Substitutions in a minibinder against Pectobacteriaceae Gp37

The target is the Gp37 protein from Pectobacteriaceae.

Target sequence: MNTRPIIDAVIARLQQHLPTRRIASCPENILSEPDRLTLGDVLVGYRGSEFSAPEDADSPVQTQRPQLMVAVLLPELDGEDGVLATLDTVRQALGGYRLPDCHRGIRLVRDRYVGYTEGRWHYAIDCTTETLFIEDREQTDGPLLTTVNYEEKDA

Starting binder: MKKLTKKERKRFEYLTDHPENLSPIILFFIAKAAGLPASAVVDDEEGYQEGLKQLRELVEANK

The two are predicted to dock like this:
């Protein structure tokens, strides 16, 4: 699983449901635009992944669970254009949605109030899904052989 | 470690001096962009304080 396509798919899904909002994975000016941060209205962050152990000792496959944060940063709390209504839309857009190369729909983990900072309400939704991590094994001589565990050429 | 411009350093110095203006969400994205550990920043107060400490250290290293 590649991380960027997962993030891009979440942004695209959210943009369908929030066509007038600025949605980004990294605020363009976070380091270099300090006086009035224009962060966007919705931010998608990759927090890392949890990996399950392989089911079999010889299996090149692990389940990977990307951990995602969707932050909503808006100046109004209530109303049609407020952060609470936007959170409702985010939950409905993402809960159960099947991302590319993922074998489960997105699971919502929690949401929370983070704070009111620089004139905006900050809320976050944590979510996850499941995909596969497949090892890029050193198999240089064709298909996997029954002796692969003892082959010097497997380096 | 990230080398900061003078403008970036002054902004981060301000934010670390006024943490009431620096939400965990913003610190998370700053930390990611600056190459600092970011994942725990949004988990709880301890993660936030560690992230804040690391941002202060980055500011000091760029003075």

Every structure and effect described here is computed, and none has been confirmed by experiment.

Round 1. The binder is changed by S39D, at a helix 3 serine whose backbone hydrogen-bonds to target R47. What follows is a large predicted loss of binding against the reference, the best design so far, which remains the starting sequence. The aspartate keeps that bond and also rests against R47, so the contacts don't explain the drop.

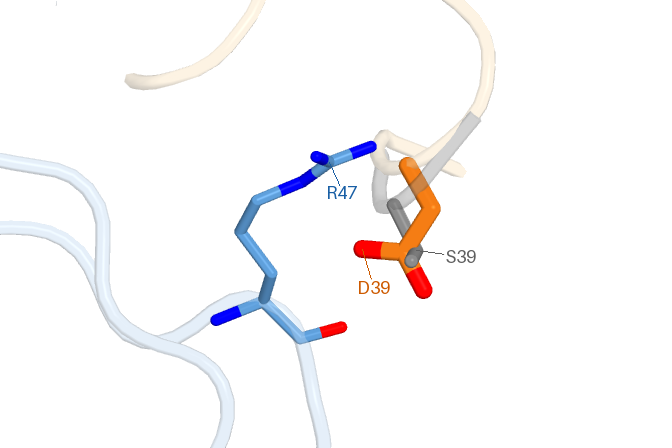
Binder S39D beside target R47, with the old side chain gray, the new one orange and target residues blue. Each close-up shows one of several predicted models, with close polar atoms joined by dashes; the text goes by what most predictions agree on, which may be fewer bonds.

Round 2. N21D+L58Y alters a loop asparagine that grazes target T117 and E118, and a helix 4 leucine with no lasting target contact. In this model, the pair leaves the binder much worse at binding. The complex cannot be placed reliably. An acid near E118 may be repelled, but the two effects can't be separated.

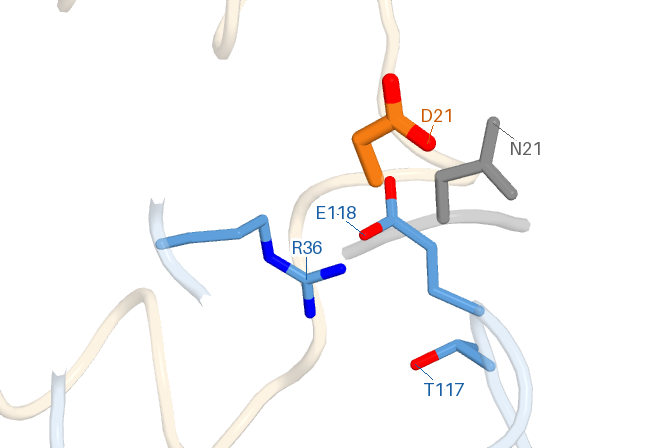
Binder N21D with target R36, T117 and E118.

Round 3. F28L replaces a helix 2 ring lying against target G45, R47 and M69. The variant's predicted grip is far looser than before. No dependable binding geometry emerges, which suggests leucine cannot cover this stretch of strand as the broad, flat ring does.

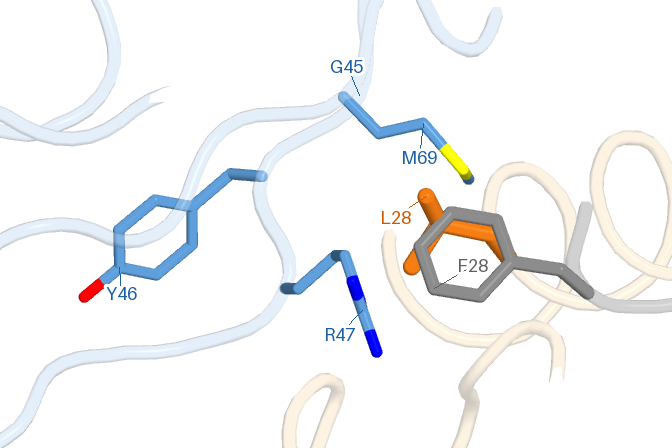
Binder F28L with target G45, Y46, R47 and M69.

Round 4. I26H+A33M changes helix 2, where I26 touches target L39 and H122, and A33 touches target L31. Judged against the reference, the pair confers sharply diminished predicted binding. The binder's placement becomes uncertain. Histidine may be too polar for its site, or methionine too long.

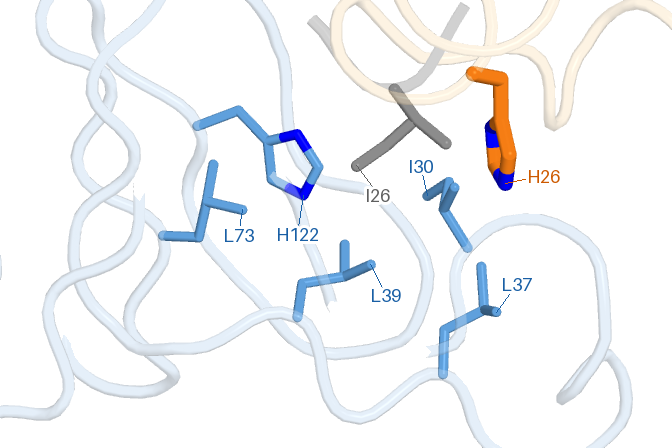
Binder I26H, overlaid on the reference pose, with target I30, L37, L39, L73 and H122.

Round 5. N21A+S39D combines changes at the asparagine near target T117 and E118 and the serine bonded to target R47. We'd expect stronger binding than the reference's, and both substitutions carry forward. Their own contacts hardly change, but binder K7 gains a salt bridge to target E33, and binder R11 a hydrogen bond to the target S32 backbone. Since S39D alone does badly, N21A seems to make the difference, at least alongside D39.

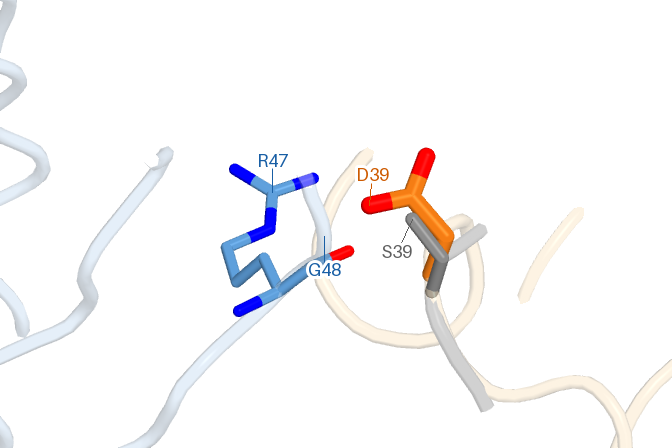
Binder S39D with target R47 and G48.

Round 6. A34W enlarges a helix 2 alanine that only brushes target L31. The calculations indicate that it strongly disfavors complex formation. The tryptophan does settle against L31, but the newly gained bonds from binder K7 and R11 disappear. Its bulk may displace helix 1.

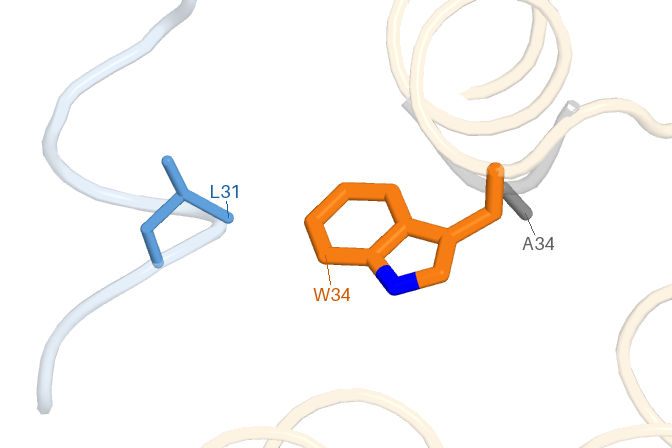
Binder A34W beside target L31.

Round 7. The binder is changed by F12L+A21K+A34W. F12, in helix 1, touches target L31 and P34, while A21 skims target T117 and E118, and A34 skims L31. The predicted result is enhanced binding, and this becomes the reference. Binder K21 forms a salt bridge with E118, W34 lies against L31, and L12 keeps only P34. Binder R11 and Y14 also reach target D35. The smaller leucine may make room for tryptophan, though the lysine could equally account for the gain.

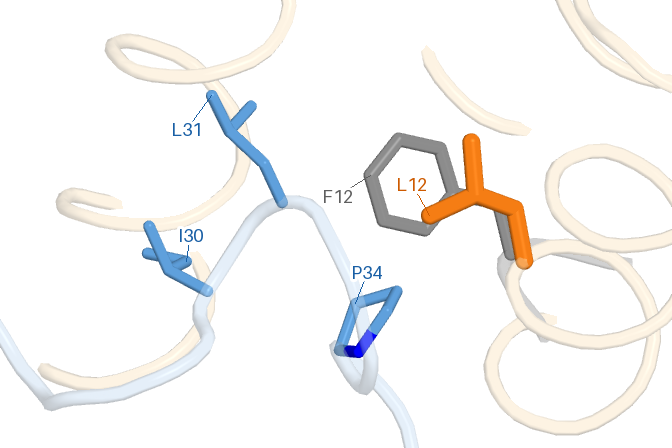
Binder F12L with target I30, L31 and P34.

Round 8. K21A+W34N+D43Q replaces the lysine paired with target E118, the tryptophan on target L31, and a helix 3 aspartate paired with target R47. In this model, the binder appears much worse at binding. Both salt bridges go, N34 scarcely reaches L31, and binder D39 loses its backbone bond to R47. No single loss can be blamed.

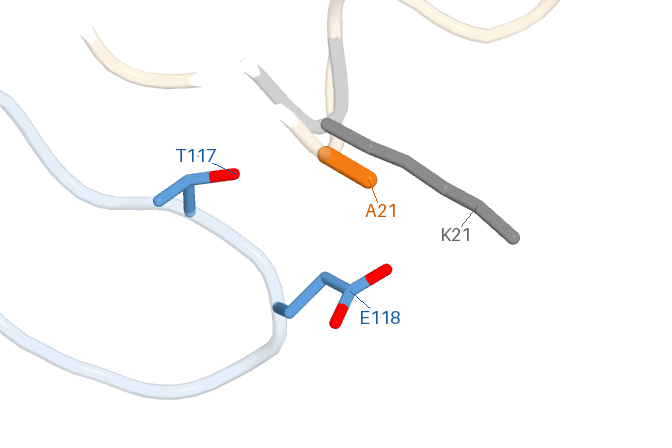
Binder K21A with target T117 and E118.

Round 9. I26W swaps the isoleucine against target L39 and H122. The variant's modelled grip is much looser than before. Tryptophan keeps those neighbors and adds target I30 and E118, but binder R11 loses its bonds to target S32 and D35. The site probably cannot take a large ring without shifting the binder.

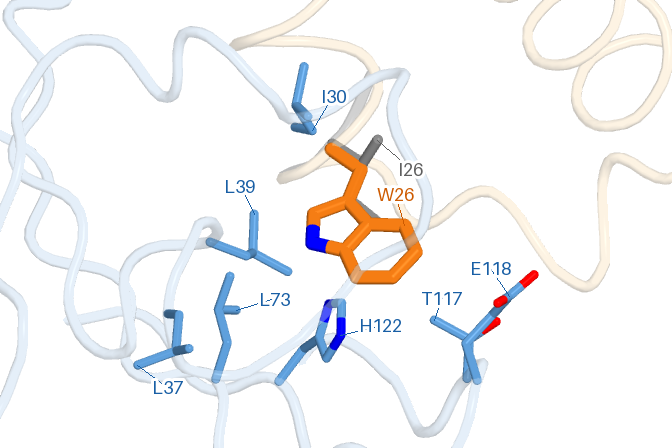
Binder I26W with target I30, L37, L39, L73, T117, E118 and H122.

Round 10. A31M+W34A alters a helix 2 alanine with no consistent target contact and the tryptophan on target L31. Against the reference, it confers diminished predicted binding. Binder M31 finds no partner, A34 hardly reaches L31, and binder L12 leaves target P34. Losing the ring is a plausible cause, although it isn't isolated here.

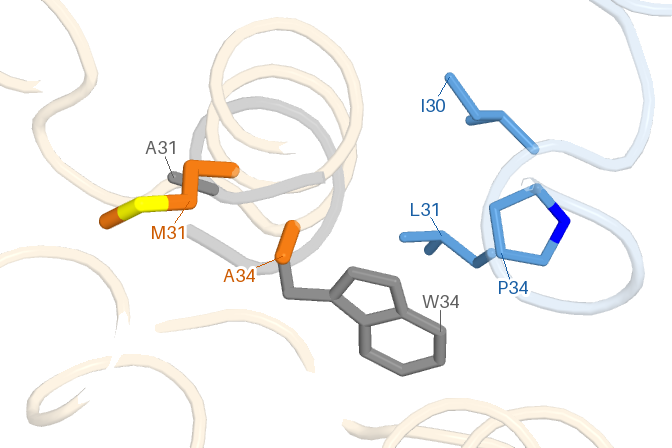
Binder W34A and A31M with target I30, L31 and P34.

Round 11. K21N returns the lysine that pairs with target E118 to the original asparagine. We'd expect weaker binding than the reference's. N21 still touches E118 but cannot form a salt bridge, and binder R11 switches from target D35 to E118. This suggests the positive charge at position 21 is useful.

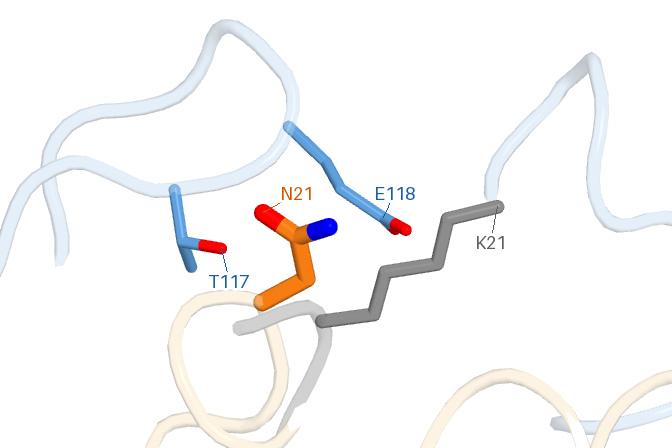
Binder K21N with target T117 and E118.

Round 12. E20Y+K21D+S23E rewrites the binder loop, where E20 grazes target T117, K21 pairs with target E118, and S23 hydrogen-bonds to target H122. The calculations indicate that this heavily disfavors the complex. No trustworthy arrangement is found. Added acids near E118 may be repelled, and glutamate may not fit where serine does.

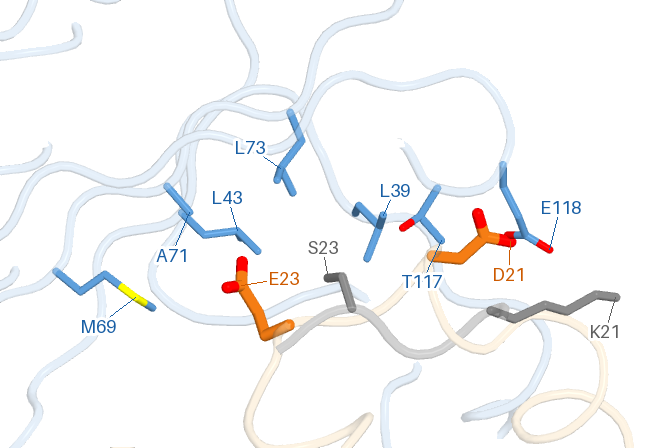
Binder K21D and S23E, overlaid on the reference pose, with target L39, L43, M69, A71, L73, T117 and E118.

Round 13. The binder is changed by K21N+F29M+I30V. K21 pairs with target E118, F29 in helix 2 sits among target C26, P27, L43, G45 and M69, and the binder's I30 meets the target's I30 and L37. A severe impairment of binding is predicted, and the binder has no well-defined position. K21N alone costs less, so trimming the hydrophobic face of helix 2 probably adds to the damage.

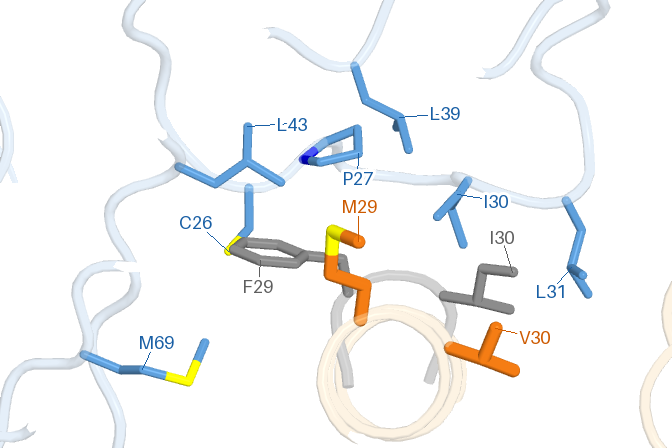
Binder F29M and I30V with target C26, P27, I30, L31, L39, L43 and M69.

Round 14. K21R+V42K changes the partner of target E118 and a helix 3 valine that touches target R47 and M69 and bonds through its backbone to target R112. In this model, the binder ends up far worse at binding. Binder R21 keeps the salt bridge and adds a hydrogen bond to the target D35 backbone, whereas K42 loses hold of the target. That points tentatively to V42K, which puts a positive charge near target arginines.

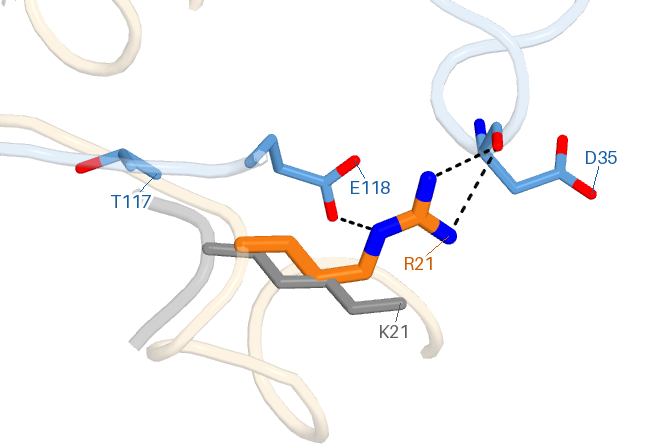
Binder K21R with target D35, T117 and E118.

Round 15. W34L exchanges the ring on target L31 for a smaller hydrophobic side chain. The predicted grip is looser than before. Leucine still touches L31, but binder L12 leaves target P34, and binder R11 and Y14 no longer lie against target D35. With L12 present, tryptophan may help position helix 1.

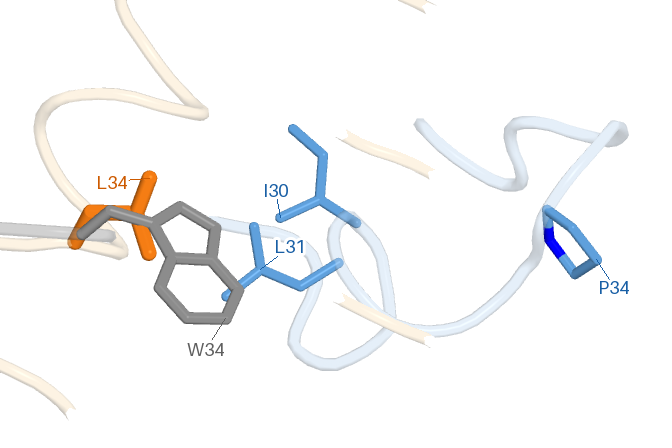
Binder W34L with target I30, L31 and P34.

Round 16. L12Y+W34A+D39A alters the residues meeting target P34, L31 and R47, respectively. Judged against the reference, it confers greatly diminished computed binding. Binder Y12 moves to target I30, neither alanine keeps a regular contact, and binder L15 leaves target P34 and D35. The cost is likely shared among these sites.

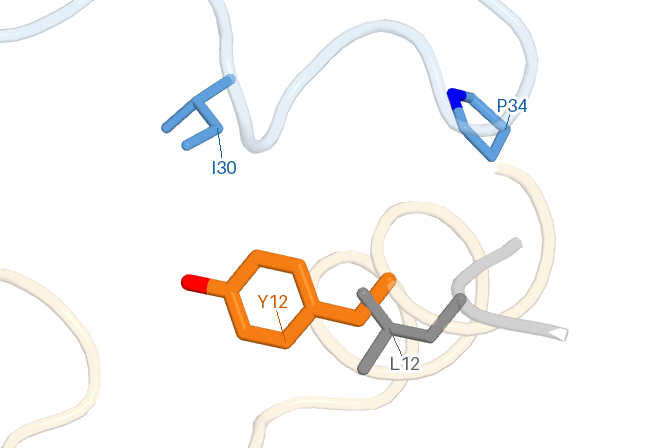
Binder L12Y with target I30 and P34.

Round 17. D43R reverses the charge of the aspartate that forms a salt bridge with target R47. We'd expect stronger binding than the reference's, and the substitution is kept. Binder R43 has no persistent target contact, and binder D39 loses its backbone bond to R47, so these changes don't explain the gain. D39 does form a salt bridge with R47 in the resulting model, perhaps taking over that role.

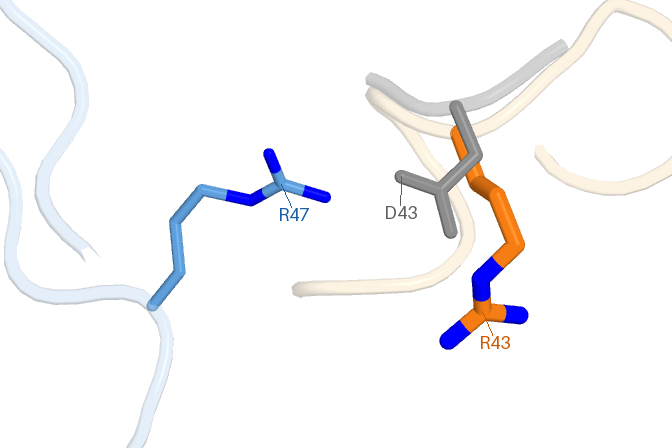
Binder D43R beside target R47.

The best design overall is the round 17 variant, F12L+N21K+A34W+S39D+D43R relative to the start. It is predicted to bind far better than the starting binder, with a confidently modelled interface.

Final binder: MKKLTKKERKRLEYLTDHPEKLSPIILFFIAKAWGLPADAVVRDEEGYQEGLKQLRELVEANK

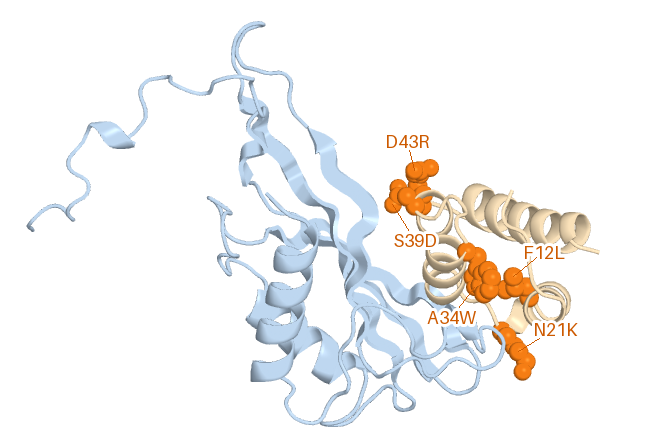
The whole final complex, with the target pale blue, the binder pale orange and side chains that differ from the start as orange spheres.

The predictions favor a hydrophobic helix 2 laid against the target's strands. Binder P24 and I25 meet target V114, I26 fits beside target L39 and H122, and F28 and F29 cover the surface around target M69, with binder I30 alongside. The best-supported preferences are an aromatic ring at 28 and a moderately sized aliphatic residue at 26. Binder V42 extends this nonpolar face to target R47 and M69.

Around that core, the models favor lysine at binder position 21 for target E118, and retain the small polar S23 for target H122 and R11 for target S32 and D35. Tryptophan at 34 suits target L31 in the company of L12 and K21, and aspartate at 39 can pair with target R47, but each is unfavorable when first introduced alone. Position 43 does better with arginine than with its original acid.

The predictions argue against shrinking F28, putting a bulky ring at 26, or shrinking W34 once L12 is in place. On less direct evidence, they also disfavor acids at 21 and 23 and lysine at 42. An added contact is a poor guide by itself, since several variants gain one locally while helix 1 loses its bonds to the target.